Side-chain swaps in a minibinder against a LuxR-family response regulator

The target was a LuxR-family response regulator from Nitrospirota, or possibly one domain of it. Its site was a largely helical surface, with a hydrophobic stretch bordered by charged side chains and loops.

Target sequence: MSGTLAMDACQDLPPAKADVRILLADDHALLRRGLREFLRDFLVEDGLTPDIVETTSARHAIDHIRTGAWDLVILDLNLPDMPGLEVLRILKSLRPALPVLVVSIYAEEHYSARAIRAGALGYLTKERGPQELRLAVSRILQGGHYLPSPETEHSLDEGPHRNGSSPDTLPATLSDREIEVLQWIAQGRRLTEIAEQLNLSIKTVSTYRSRLLIKLGMRTTAELIRYALDQQLV

Starting sequence of the 81-residue binder: SPYAVYEVYKYLTQLAQSPPEAYGRPINKLKAKFEKENLSKKEKKLLRKIIKYGEDKKAKGEKASEKILMKLGDEFIAAYR

A model of the two together, with the target as the first chain:
Amino acid sequence: MSGTLAMDACQDLPPAKADVRILLADDHALLRRGLREFLRDFLVEDGLTPDIVETTSARHAIDHIRTGAWDLVILDLNLPDMPGLEVLRILKSLRPALPVLVVSIYAEEHYSARAIRAGALGYLTKERGPQELRLAVSRILQGGHYLPSPETEHSLDEGPHRNGSSPDTLPATLSDREIEVLQWIAQGRRLTEIAEQLNLSIKTVSTYRSRLLIKLGMRTTAELIRYALDQQLV
Amino acid sequence: SPYAVYEVYKYLTQLAQSPPEAYGRPINKLKAKFEKENLSKKEKKLLRKIIKYGEDKKAKGEKASEKILMKLGDEFIAAYR
């Protein structure tokens, strides 16, 4: 098979081949640029030649995974066109062995167990320092995991439908879309803005808000915002 | 260092995503990094420029422009490298 080839002709070598190819899926331009530049610099320090491809939507991320070869996906759960845990499940269905590291504004206590159960090899909040990001990426590229806490490890044993009795997890009865709506509400977005962002009708977003109120035992949007802030969802 | 670059962009992101009344926190974090990091004079000048931009927008109650924040971040990277 490797008989060549004497000819290691130029056709056998892609130009500037990367040692590691990373898909960075994040809709936040400033943060995505910071992540890209940090990843590039530390991987070069580690003696690698990175190829970091950026995308801003779930559809494009899925297309990249379907058509290319990747060593790591760094995935933001807050993409505009699809709930982020759903994106994660699709990526893992397409490429079960592909490492996915979630880097998210969502506090680890509330989302990390769901992400790990959906197949992520690690979960970091964007509030974490860059040292933890470097450690997580390095560990995953070496074939390991980056688990955020012991509570998350316990949740793996109980499956995705576990009722969260821990004060540091969101109730397990909240759907992925309900959690996403809660996070936008916590950022002070109006329901019309949330509807546009999530490609839903205003009526549908209002229904999710009502379900959140019922499931969390609350009566007002102000209570939802306070809850989300207390849970560090923003 | 690569770590300083990441953290500057993190706080620029917070400015871009927050209303002006919430700019105090990311501005204070940038100021703290300014004092604690071993930054070059050029890097410090650019970080002061970022801080001043954020403070001016906070004082006027105006949202920071993502395009301007991106340009300022790119200038900071250029000074670092």

All structures and binding outcomes here were predicted, with no laboratory measurements behind them. In the starting model, the binder's first helix lay along target L30, G34, F38 and P130, while its fourth helix met target L30, R33 and E37. Each variant was compared with the parent sequence, meaning the best design up to that point.

1. Engineered into the parent sequence, Y9K and K10Q greatly loosened predicted binding. Binder Y9 had rested against target L30, R33 and G34, whereas binder K10 had only grazed target E127 and R128. The variant could not be placed reliably, so its contacts were unknown. Trading an aromatic ring for a positive charge near target R33 was a plausible cause, though the swaps were not separated. Neither was kept.

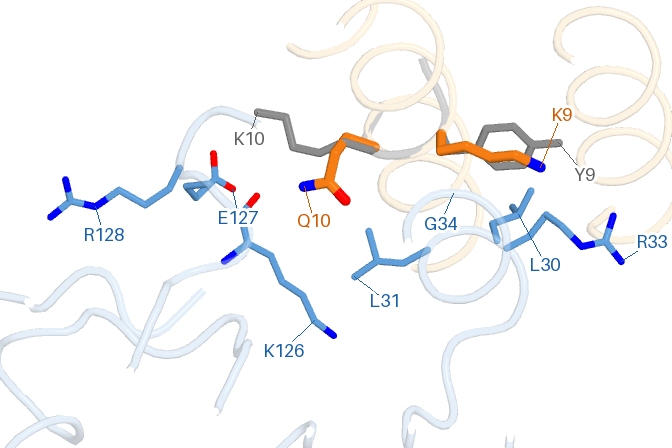
Y9K and K10Q overlaid on the parent's pose near target L30, R33, G34 and E127, with old side chains gray, new ones orange and target residues blue. The close-ups each come from a single predicted structure, whose polar contacts are dashed; the description keeps to bonds found in a majority of the models.

2. With L12I, the computed affinity for the target fell. Both side chains touched target L30 from the first helix, and binder Y6 even added a contact with target L31, so the contacts did not explain the loss. Isoleucine branches closer to the backbone and may have suited the helix less well. Leucine stayed.

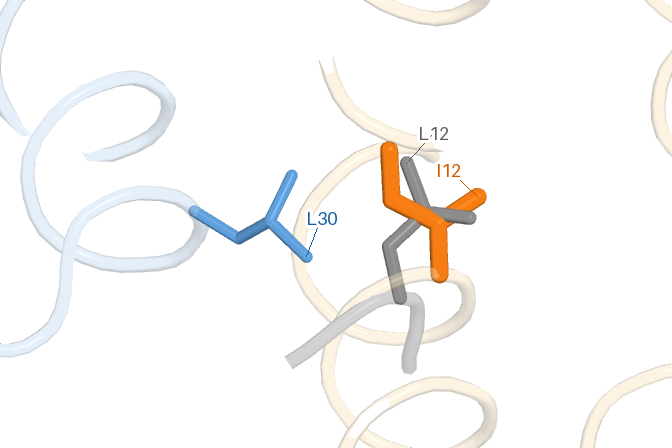
L12I beside target L30.

3. The binding prediction for Y9E with A16I was a loss. Binder E9 still touched target L30 and G34 and formed a salt bridge with R33, while binder I16 reached target L30 more fully than alanine had. However, binder E66 and L69 lost target L30, and binder M70 lost target A29. The new charge pair apparently could not make up for the missing ring and the looser fourth helix. Both swaps were dropped.

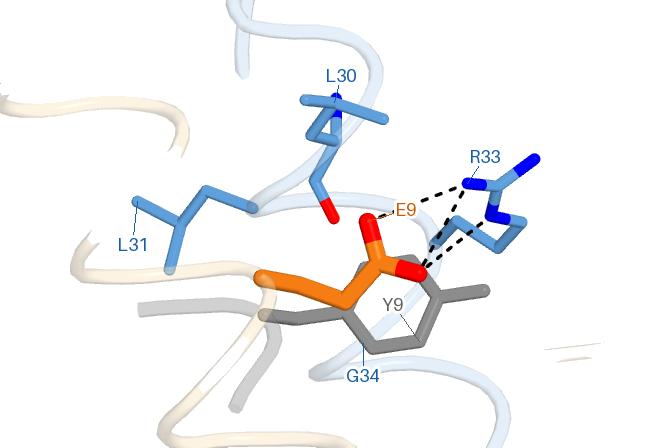
Y9E among target L30, L31, R33 and G34.

4. In models of the complex, the variant with Y6S and K10G bound far less favorably than the parent sequence. Binder Y6 had nestled against target L35, F38 and P130, but the small serine met only E37 and F38. Glycine at binder position 10 made no lasting contact, and binder P2 came away from target F38 and D41. Lost hydrophobic burial and a more flexible helix could both have contributed. The parent was retained.

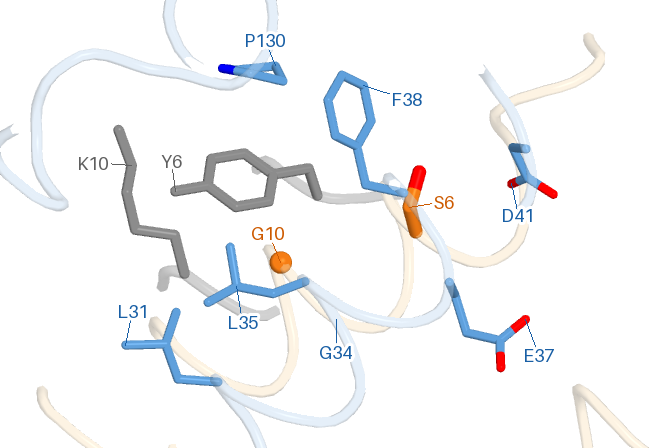
Y6S and K10G with target L31, L35, E37, F38 and P130.

5. Introduced alone, Y9N weakened modelled binding. Asparagine still reached target L30 and G34 but no longer R33. On the fourth helix, binder E66 and L69 lost target L30, and binder M70 lost target R33. This single swap suggested that the large ring both covered the target surface and helped seat the fourth helix, and tyrosine remained.

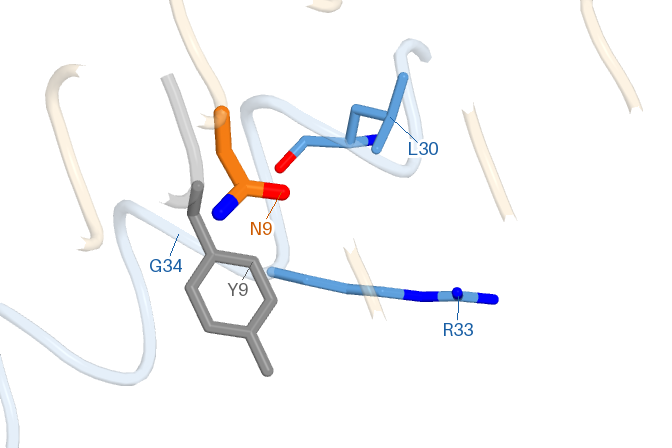
Y9N facing target L30, R33 and G34.

6. With Y9W and L69Y, predicted affinity dropped. Tryptophan preserved the tyrosine's contacts with target L30, R33 and G34, but binder Y69 only brushed target L30, against which leucine had sat. Either larger side chain might have fitted poorly, so the loss could not be assigned to one. Neither was carried forward.

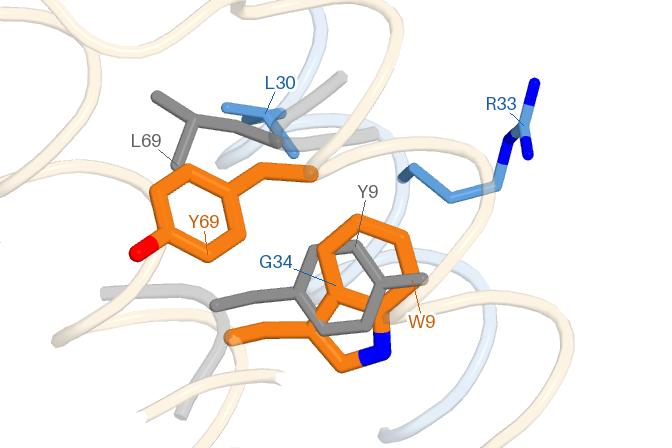
Y9W and L69Y around target L30, R33 and G34.

7. The computed result for T13N with S18N was a gain in binding. Binder T13 had hydrogen-bonded to the backbone of target L31, whereas asparagine lay against both L30 and L31. Binder position 18, in a loop, made no persistent contact before or after. Binder Y6 and K10 also gained target L31, although binder E66 slipped from target L30. A snugger first helix may explain the gain, and both swaps entered the parent sequence.

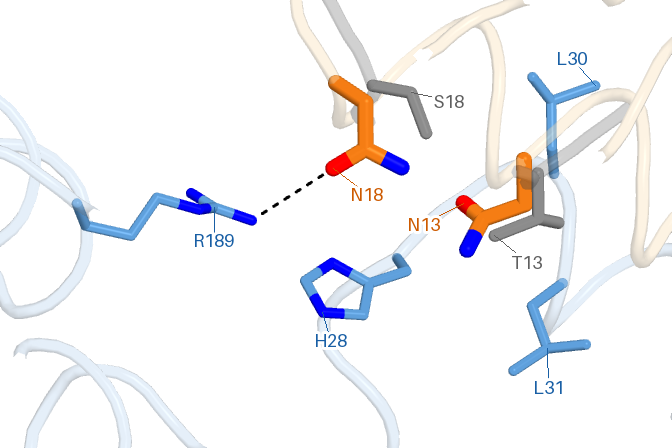
T13N and S18N with target H28, L30, L31 and R189.

8. In the modelled complex, the binder's E37Y variant bound more favorably than the parent sequence. The glutamate in this binder loop had made no stable contact, and tyrosine only skimmed target P130 and Q131, so the benefit may have been indirect. Binder Y3 settled against target R134, binder Y80 hydrogen-bonded to target D41, and binder K29 replaced R25 as the salt-bridge partner of target E127. Binder Y6 and K10 lost target L31. The swap was kept.

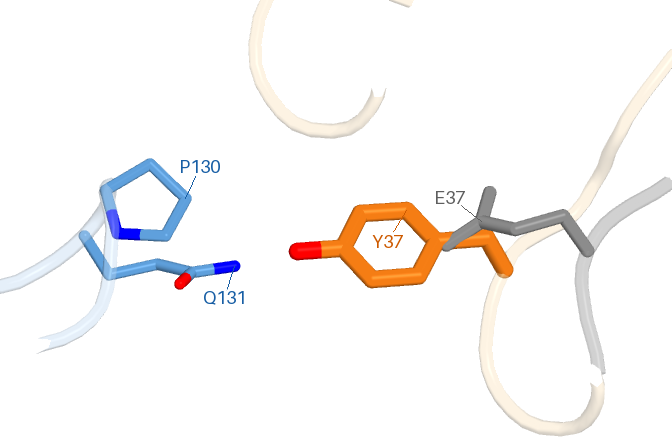
Binder swap E37Y near target P130 and Q131.

9. Built into the parent sequence, E7D and R81E loosened predicted binding. Binder position 7 touched target P130 with either acid. At the binder's end, R81 had formed salt bridges with target E37 and D41, despite the nearby positive R40, and glutamate held no contact there. Reversing the charge opposite two acids was the likelier cause of the loss. Both swaps were discarded.

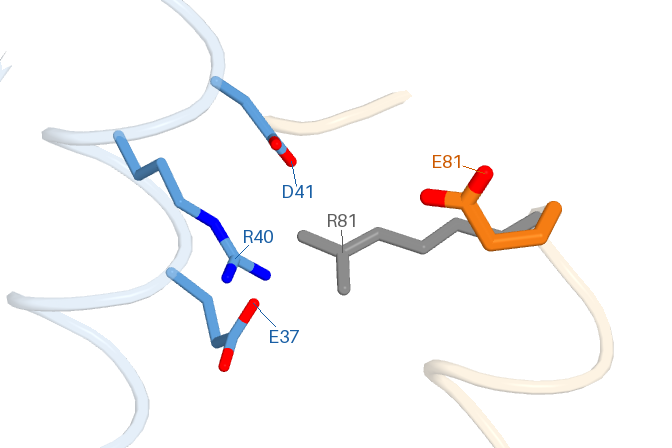
R81E with target E37, R40 and D41.

10. With Y9K and I77A, expected affinity fell sharply. Binder K9 touched target G34 and paired with target E37, but lacked the ring's contacts with L30 and R33. On the fourth helix, binder A77 no longer reached target E37 as isoleucine had. As with Y9E, a new salt bridge seemed a poor exchange for lost packing, and the parent stood.

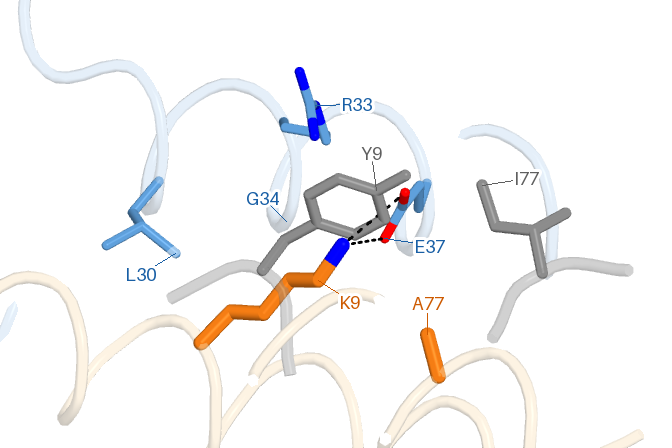
Y9K and I77A beside target L30, R33, G34 and E37.

11. The binding prediction for P2R was essentially no change. At the start of the first helix, proline had leaned on target F38 and D41. Arginine instead met target D41 and F42 and formed a salt bridge with E45, but also approached the positive target R134. Gains and penalties may have cancelled, and proline was retained.

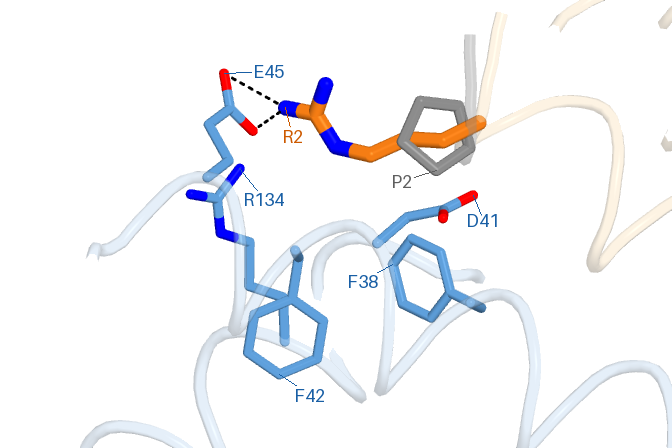
P2R among target F38, D41, F42, E45 and R134.

12. In the computed complex, the variant with N18D and Y37M bound about as favorably as the parent sequence. Binder D18 gained a salt bridge with target R177, while binder M37 gave up the tyrosine's light touch on target P130 and Q131. These loop changes either mattered little or offset each other. Neither was adopted.

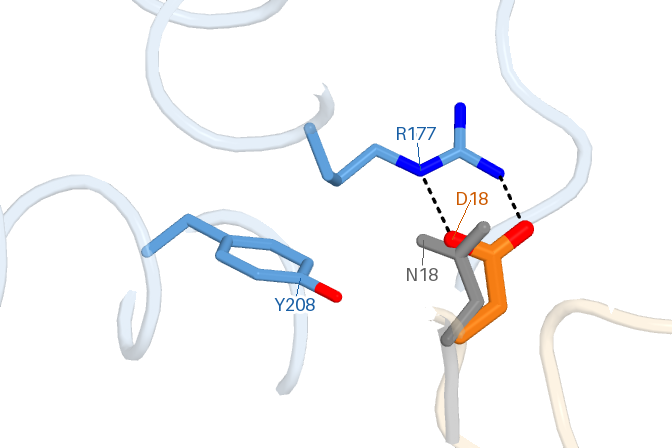
N18D near target R177 and Y208, with the old binder overlaid on the new pose.

13. Placed in the parent sequence, A16I roughly preserved modelled binding. Isoleucine turned a marginal contact with target L30 into a fuller one, but binder Q17 stopped resting on target H28. The neutral result pointed to Y9E as the harmful swap in variant 3, although the parent had changed since then. Alanine stayed.

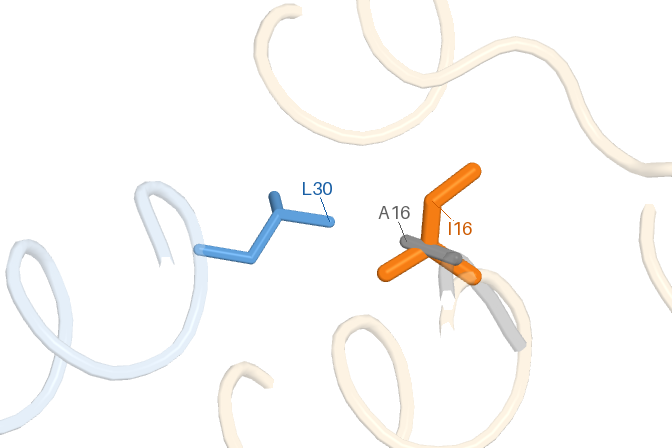
A16I next to target L30.

14. With E66D, predicted affinity stayed about where it was. Binder E66 had only grazed target A29 and L30, and the shorter aspartate made no regular contact. Binder M70 also lost target R33, with little apparent cost. Position 66 seemed peripheral, and the parent was unchanged.

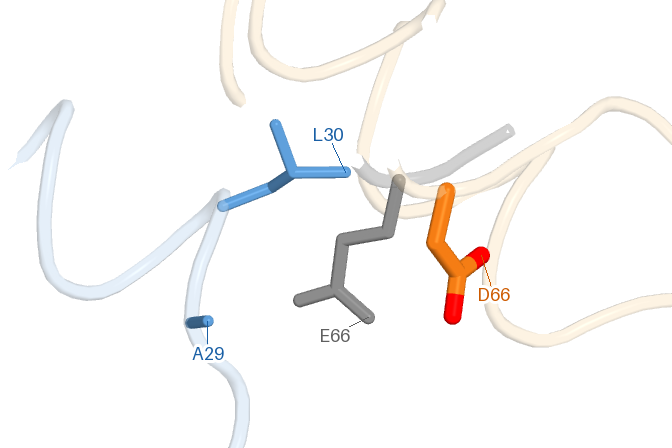
E66D near target A29 and L30.

15. The computed verdict for K33L with I77L was a gain in binding. Binder position 33, on the second helix, had no sustained target contact in either form, and position 77 touched target E37 with either side chain. Elsewhere, binder Y6 and K10 regained target L31, binder R25 took target E127 back from binder K29, and binder Y3 lost its packing against target R134. A subtle reseating was possible, but the contacts singled out neither swap. Both were carried forward.

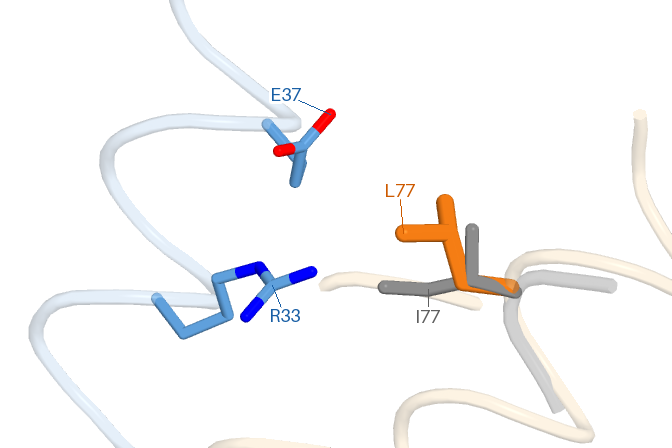
I77L with target R33 and E37.

16. In models of the complex, the variant with Y9R and L69F bound far less favorably than the parent sequence. Binder Y9 and L69 had both covered target L30, and no dependable arrangement emerged for their replacements. Arginine may have been repelled by target R33, and phenylalanine may have fitted poorly where leucine had sat. Both swaps were rejected.

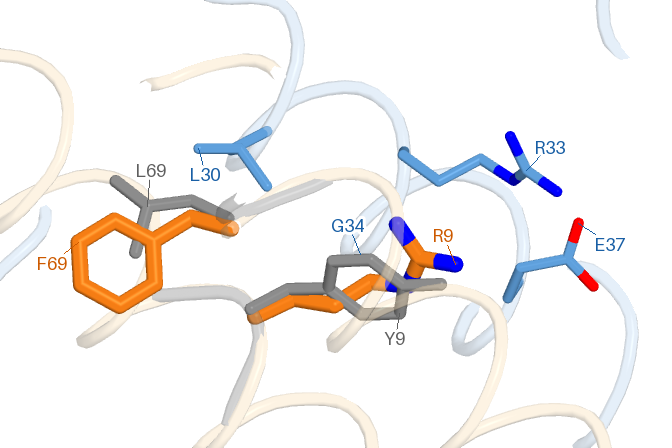
Y9R and L69F overlaid on the parent's pose beside target L30, R33, G34 and E37.

The best design overall was variant 15, which carried T13N, S18N, K33L, E37Y and I77L. It was predicted to bind far better than the start, and its interface was modelled with confidence.

Final sequence: SPYAVYEVYKYLNQLAQNPPEAYGRPINKLKALFEKYNLSKKEKKLLRKIIKYGEDKKAKGEKASEKILMKLGDEFLAAYR

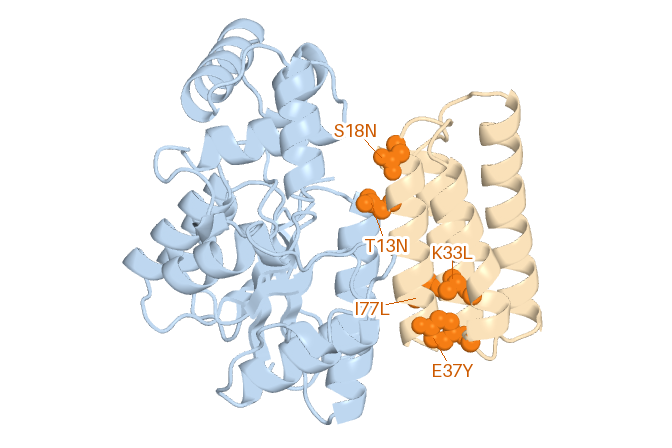
The final complex, with the target pale blue, the binder pale orange and side chains that differ from the start shown as orange spheres.

Against this target, the predictions favored a first helix with two tyrosines at its core: binder Y6 against target L31, L35, F38 and P130, and binder Y9 across target L30, R33 and G34. Around target L30, they favored leucine at binder positions 12 and 69, alongside M70 and N13, the latter introduced together with N18. Tyrosine in the binder loop at 37 helped, as did the pair of leucines at 33 and 77. At the rim, the favored design matched charges, with binder R81 facing target E37 and D41, and binder D74, which was never varied, facing target R33.

The predictions argued most consistently against replacing binder Y9, especially with a positive residue, although only asparagine was tested alone. They also disfavored isoleucine at binder position 12 and, on the evidence of paired swaps, small residues at 6 and 10, aromatics at 69, alanine at 77 and an acid at 81. Overall, they favored preserving the close-fitting aromatic and aliphatic core over trading any of it for a salt bridge.